The target is a YbaB/EbfC family nucleoid-associated protein from Micromonosporaceae.

Target sequence: MTENPLEELHKAYQQQRSLLAELRTQITDITVTAVSTRKEVSVTVNNTGVITDIKFLGSGYKRHNAKELSALVMQTIGEAKGKAQELSAELLAPFLPPGMDARRLMSGTVDVDAIAPPDGPRMPQAVREQLYR

Starting nanobody (VHH) binder: QLQLQESGPGLVKPSETLSLTCTVSGGSPSDRNARQSWIRQPPGKGLEWIGHIDMSRNLIYNPSLENRVTISVDTSKNQFSLKLSSVTAADTAVYYCARIEFFRRVRKTYYYRGQGTLVTVSS

The two are predicted to dock like this:
């Protein structure tokens, strides 16, 4: 038997707040690097898919003409962005409503601020009413 | 280098249990800085998260599958496993194991995914 229903509600709210804060940190800390198949190019992106680094590894890139090198870089950018979207989807998946379509995750349109707000989840009305009374 | 390799039968009969194993090389499925997960991609569709074991060893499953899914870890063999019971043709997919490593002090997150294994549910 619970000793105090208000304490149970407040504890549940605090646990959810902690989980969503950790989720937000994990997502905002995303830094994904893709490396081309022959390890000639690497591309790094952040959690929003913004490119933060492009490196040419070793000297193998010199064997390409400009058109080939441009295509290799574009391919590697696409791979990095795809991996970042996949990682975000995996981190968010446990918190999504039942039946959320995998196509939304693949599109990369899931808004992390809507799922894990920077100020934490909305406090349940029952908890809010008890704490501010 | 950390690597993940899926293994298991490629063909499963309807109503039986799909069973897959992911072998982790260069790390452990019980590492406290890592999350180990199973995901799948049905033909022509997007990725679907099946479940994971988190860094605190909690098992978390996709609610739409949780009545049929079991994820387990064998630390001594560096493996984590998936069982999906009562399969139908809708469970035909490429199955992947994945790993997320979190290095918070340097703000780096590494993502690893196996090459995937096709499992077909058919008579």
């Amino acid at each position: 038997m619970t000793e105090n229903p208000l304490e149970e509600l407040h504890k549940a709210y605090q646990q959810q707040r902690s989980l969503l804060a950790e989720l937000r940190t994990q997502i905002t800390d995303i830094t994904v690097t893709a490396v081309s198949t022959r390890k000639e190019v690497s591309v790094t992106v952040n959690n929003t898919g913004v490119i933060t680094d492009i490196k040419f590894l070793g000297s193998g890139y010199k064997r390409h003409n400009a058109k080939e090198l441009s295509a290799l870089v574009m391919q590697t950018i696409g791979e990095a962005k795809g991996k970042a979207q996949e990682l975000s989807a995996e981190l968010l998946a446990p918190f999504l409503p039942p039946g959320m379509d995998a196509r939304r995750l693949m599109s990369g349109t899931v808004d992390v601020d809507a799922i894990a707000p920077p100020d934490g989840p909305r406090m349940p009305q029952a908890v809010r009413e008890q704490l501010y009374r | 280098q950390l690597q993940l390799q899926e293994s298991g039968p490629g063909l499963v009969k309807p109503s039986e249990t799909l069973s897959l194993t992911c072998t982790v090389s260069g790390g452990s499925p019980s590492d406290r800085n890592a999350r180990q997960s199973w995901i799948r991609q049905p033909p022509g569709k997007g990725l679907e998260w099946i479940g994971h074991i988190d860094m605190s060893r909690n098992l978390i499953y996709n609610p739409s599958l949780e009545n049929r899914v079991t994820i387990s870890v064998d630390t001594s063999k560096n493996q984590f496993s998936l069982k999906l019971s009562s399969v139908t043709a809708a469970d035909t997919a490429v199955y992947y194991c994945a790993r997320i490593e979190f290095f918070r002090r340097v703000r780096k997150t590494y993502y690893y995914r196996g090459q995937g294994t096709l499992v077909t549910v058919s008579s």

All structures and binding effects here are computed predictions, and experiments might show otherwise.

Step 1 made the substitution F103N in the binder's CDR3, and predicted binding was stronger. Neither side chain made a lasting contact with the target, but nearby residues gained some. Binder K108 now lay against target T31, and binder T109 hydrogen-bonded to the backbones of target Q26 and D29. Packing was lost between binder H52 and target P94, and between binder Y111 and target E90. The smaller, polar asparagine may have let the loop settle differently. This variant became the running best.

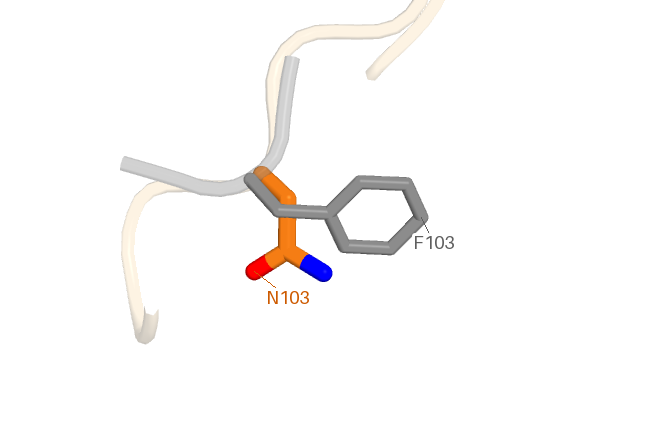
F103N, with the old side chain gray and the new one orange; target residues, blue in close-ups, are too distant to appear here. The close-ups each come from a single predicted structure, whose polar contacts are dashed; a bond that most other predictions lack is treated as absent in the text.

Step 2 introduced A98R at the base of CDR3 and was predicted to impair binding severely. The alanine had only grazed target E90, and with arginine the binder could not be placed reliably on the target. Although arginine can pair with glutamate, there was probably too little room here for its long side chain.

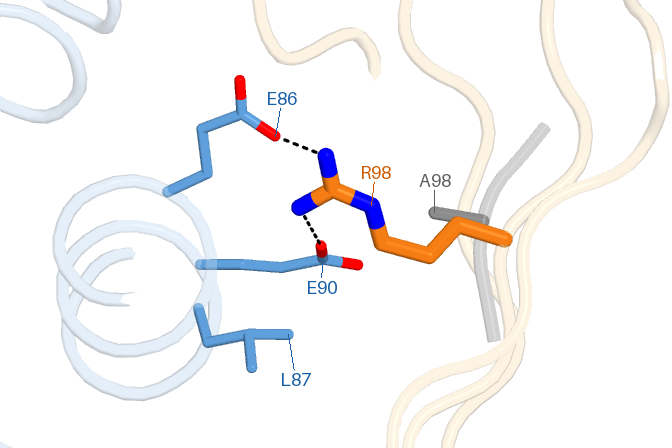
A98R with target E86, L87 and E90.

In step 3, P29V+M55G made predicted binding much stronger. Position 29 in CDR1 had no stable target contact before or after, while glycine at 55 in CDR2 gave up the methionine's faint contact with target Q26. The only gain was packing of binder L47 against target M106, also seen in the starting design. These contacts hardly explained so large an effect. Replacing proline or adding glycine can relieve backbone strain, but neither substitution was tested alone. Both were carried forward.

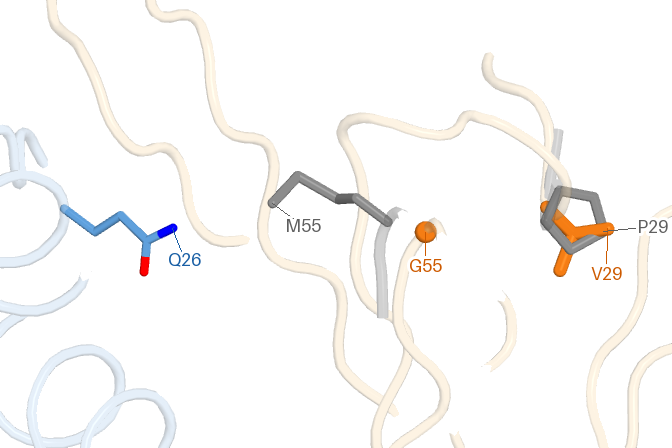
P29V+M55G with target Q26.

Step 4 combined R104I+Y111R in CDR3, a pair expected to hurt binding greatly. Binder R104 had merely brushed target E22. Binder Y111, however, had rested against K83, E86 and L87 on a target helix and hydrogen-bonded to E86 and E90. The variant had no dependable binding geometry. Loss of the tyrosine ring was the likelier cause, though the pairing left that open.

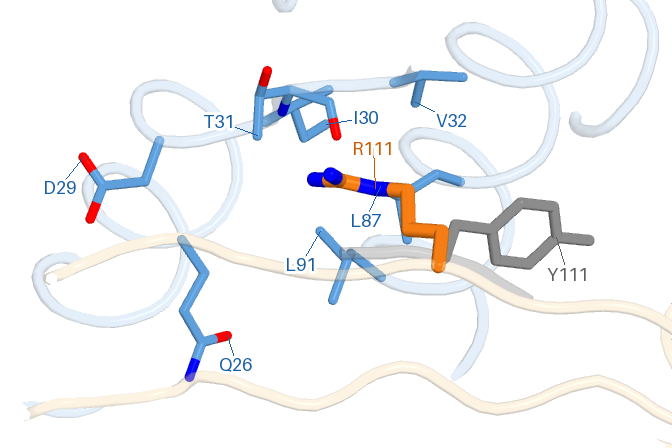
Y111R, overlaid on the earlier design's pose, with target residues including I30, V32 and L87.

Step 5, I100V+F102N, was predicted to weaken binding sharply. In CDR3, I100 had packed against target L87, E90 and L91, and F102 against target Q26 and L91. No convincing complex emerged after the change. Shortening one side chain and making the other small and polar probably stripped hydrophobic cover from the target's leucines.

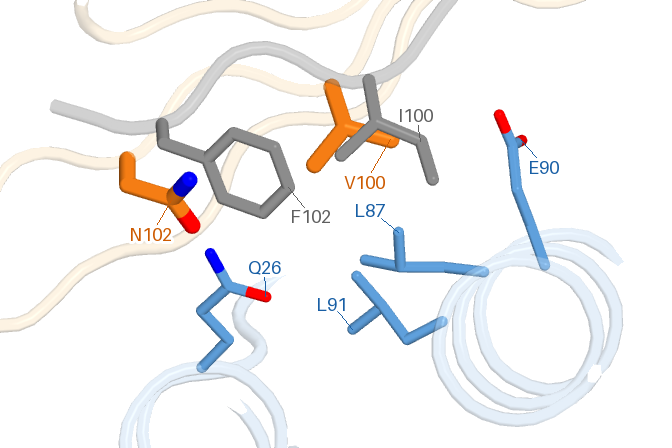
I100V+F102N with target Q26, L87, E90 and L91.

With S37I+Y111M in step 6, predicted binding was much weaker. Binder S37 in CDR1 had hydrogen-bonded to target E90, as had binder Y111, and the variant's position on the target was uncertain. Isoleucine and methionine both lack a hydroxyl, so the glutamate may have been left facing nonpolar groups in place of its partners.

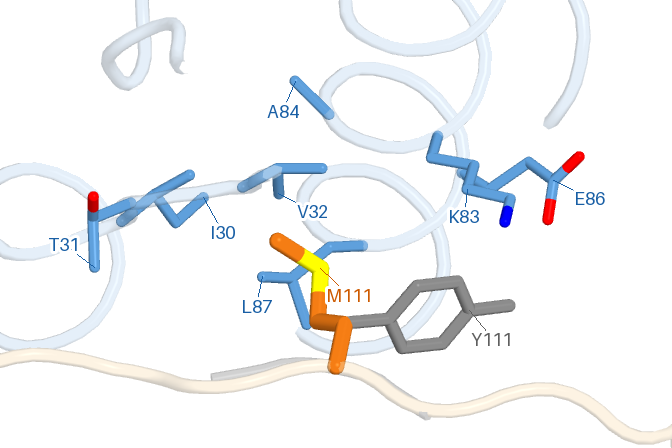
Y111M, superimposed on the earlier design's pose, with target residues including K83, E86 and L87.

Step 7 tested Y111V alone, which was predicted to impair binding greatly. No reliable bound arrangement was found. Valine is hydrophobic, but it has neither the broad ring that had lain along target K83, E86 and L87 nor a hydroxyl to offer the glutamates. Replacing this tyrosine could therefore have been enough to account for steps 4 and 6.

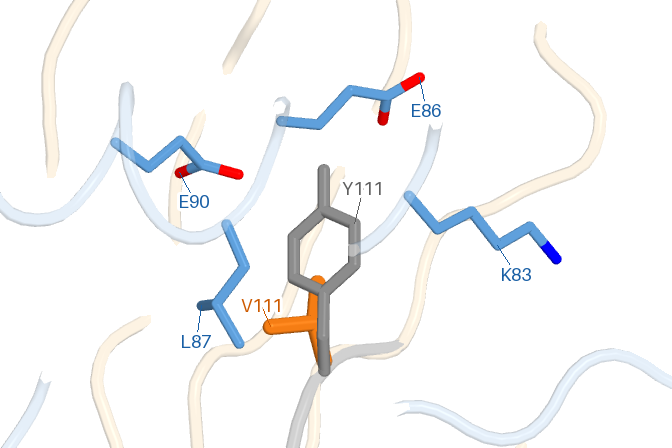
Y111V, placed on the earlier design's pose, with target K83, E86, L87 and E90.

Step 8 brought R104K+Y110S into CDR3 and was predicted to improve binding. Lysine at 104 lost the arginine's marginal contact with target E22. Binder Y110 had packed against target T31, whereas serine only skimmed T31 and L87. The thinner contacts did not explain the gain, and neither substitution could be credited separately. Both joined the running best.

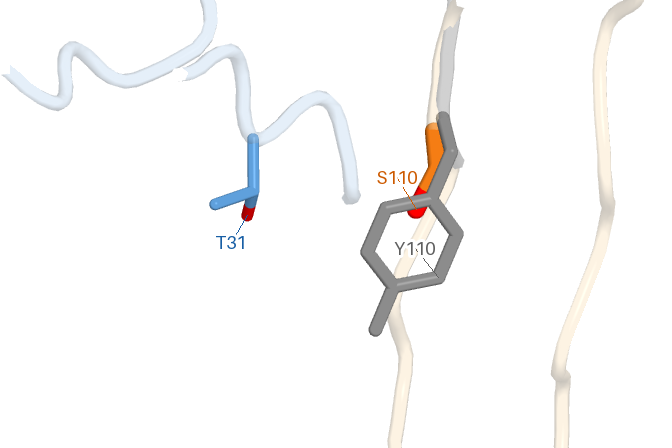
Y110S with target T31.

In step 9, S37H+R107N was expected to hurt binding badly. Binder S37 had supplied a hydrogen bond to target E90, and R107 in CDR3 a salt bridge to target D29. The variant could not be positioned with confidence. Neutral asparagine cannot preserve a charge pair, and histidine may have been too bulky for the serine's place; either could have been responsible.

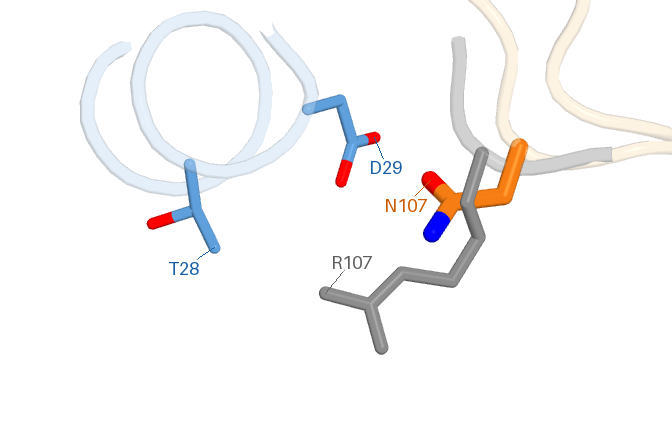
R107N, overlaid on the earlier design's pose, with target T28 and D29.

Step 10 made K108S+T109P in CDR3, and predicted binding was far weaker. Binder K108 had leaned on target T31. Binder T109 had formed backbone-to-backbone hydrogen bonds with target D29 and T31, bonded to the backbone of Q26, and packed against D29, I30 and L87. The variant gave no trustworthy complex. Proline lacks an amide hydrogen and restricts the main chain, so it plausibly disrupted this backbone pairing, although K108S may have contributed.

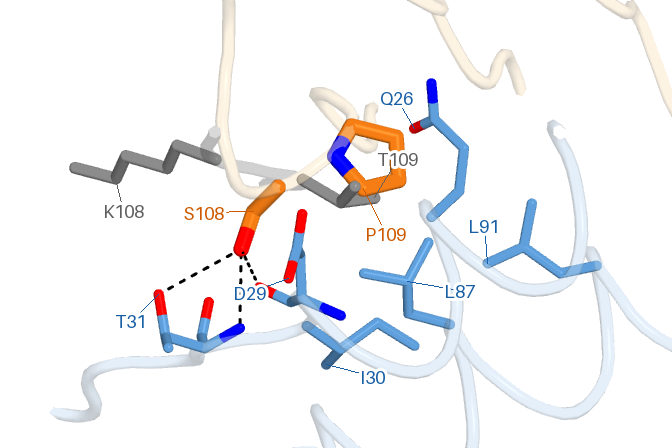
K108S+T109P with target residues including Q26, D29, I30 and T31.

The pair in step 11, S37Y+T109R, was predicted to weaken binding greatly. It replaced two small hydroxyl-bearing residues, one bonded to target E90 and the other fitted against target D29, I30 and L87, and left the binding mode unresolved. Unlike proline, arginine keeps its backbone amide hydrogen, so crowding at one or both sites was a more likely explanation here.

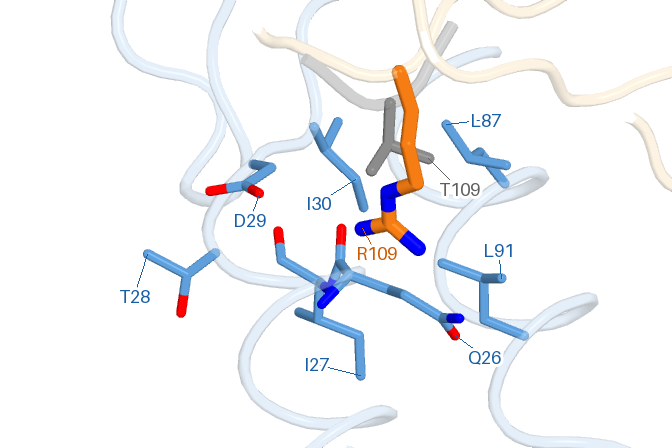
T109R, superimposed on the earlier design's pose, with target residues including Q26, D29, I30 and L87.

Step 12 tried S110E+Y111R, for which predicted binding was much weaker. Binder S110 had made only glancing contact with target T31 and L87, while Y111 had covered target E86 and L87 and hydrogen-bonded to E86. No well-defined complex was obtained. As in step 4, arginine seemed a poor stand-in for the ring despite the acidic surroundings, though the new glutamate could also have mattered.

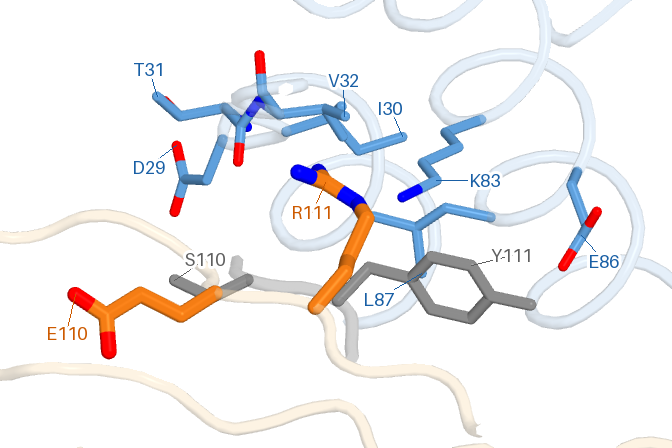
S110E+Y111R, placed on the earlier design's pose, with target residues including T31, E86 and L87.

In step 13, Y111A by itself was predicted to impair binding severely. Trimming the side chain to a methyl group removed the ring and hydroxyl that had engaged target E86 and L87, and the binder had no secure placement. Because alanine is unlikely to clash, the result suggested that the tyrosine's own interactions were needed.

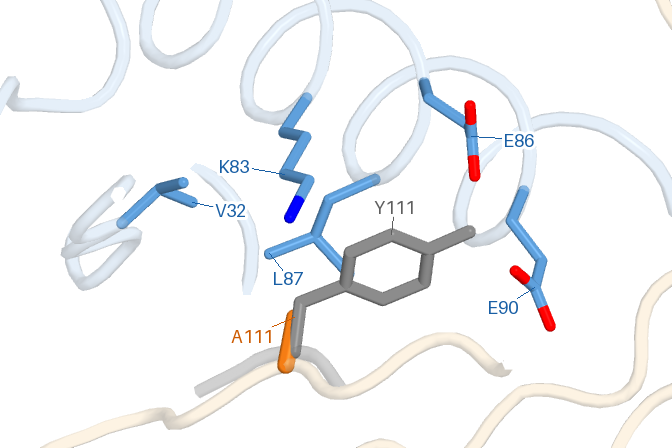
Y111A, overlaid on the earlier design's pose, with target V32, K83, E86, L87 and E90.

Step 14 changed CDR2 with N58K+L59T and left predicted binding about the same. Neither position held a persistent target contact before or after, which probably explained why an added charge and a smaller, more polar side chain mattered so little. The pair was not carried forward.

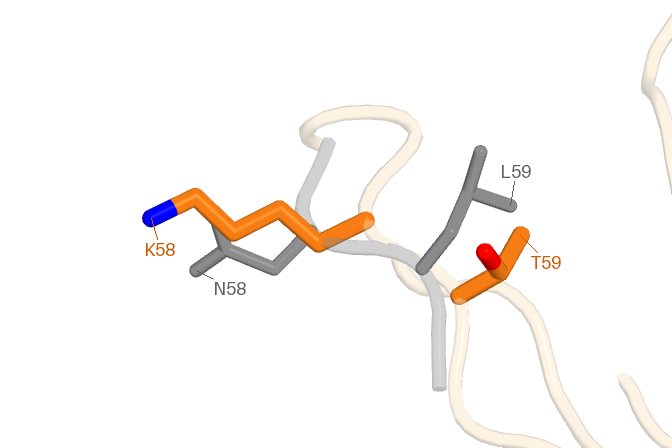
N58K+L59T, with no target residue near enough to be drawn.

Step 15, S37R+Y111D, was expected to hurt binding greatly. Binder R37 replaced the serine's hydrogen bond with packing and a salt bridge to target E90. Binder D111 still touched target L87 but lost the tyrosine's packing and hydrogen bond with E86. Elsewhere, binder L47, W49 and T109 lost their packing against target M106, E90 and L87, respectively. Aspartate was probably repelled by the acidic helix, and the long arginine may have displaced its neighbours. The new salt bridge evidently did not compensate.

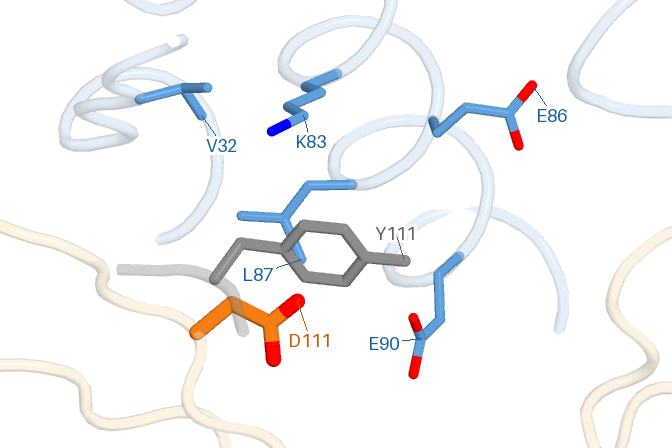
Y111D with target V32, K83, E86, L87 and E90.

With H52Y in step 16, predicted binding was essentially unchanged. Histidine and tyrosine at this CDR2 position both made only slight contact with target P94, so the larger ring apparently added no useful packing. The running best kept its histidine.

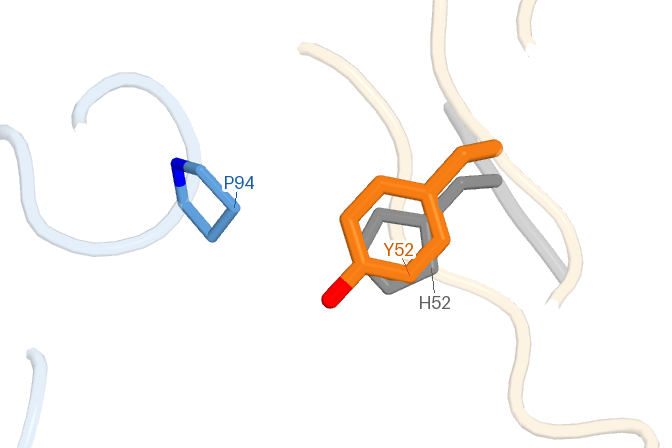
H52Y with target P94.

The best design overall was that of step 8, carrying P29V+M55G+F103N+R104K+Y110S. Its predicted binding was much stronger than that of the start, and its interface was modelled with moderate confidence.

Final binder sequence: QLQLQESGPGLVKPSETLSLTCTVSGGSVSDRNARQSWIRQPPGKGLEWIGHIDGSRNLIYNPSLENRVTISVDTSKNQFSLKLSSVTAADTAVYYCARIEFNKRVRKTSYYRGQGTLVTVSS

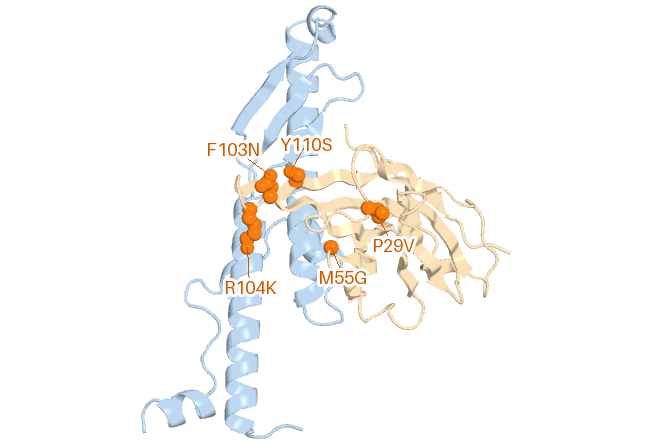
The final complex, with the target pale blue, the binder pale orange and the side chains that differ from the start as orange spheres.

The predictions favored a binder that covered the target's helical surface at E86, L87, E90 and L91 while pairing backbones with target D29 and T31. The clearest preferences, each tested by single substitutions, were for tyrosine at binder position 111, with its ring and hydroxyl, and for small alanine over arginine at 98. Paired substitutions suggested, less directly, a small hydrogen-bond donor at 37 for target E90, substantial hydrophobic side chains at 100 and 102 for the leucines, a positive charge at 107 for target D29, and a compact residue with a free backbone amide at 109. Other binder residues completed the interface but were not tested individually: L47, W49 and I60 packed around target E86, E90, A93, P94 and M106, K108 lay against target T31, and R113 formed a salt bridge with target E86.

Predicted gains came from positions at the edge of this interface or outside it, mostly with smaller side chains. The predictions disfavored replacing Y111, and variants that put bulk at 37, 98 or 109, proline in the paired backbone, or less hydrophobic surface at 100 and 102. They also argued against adding arginine simply because an acidic target residue lay nearby.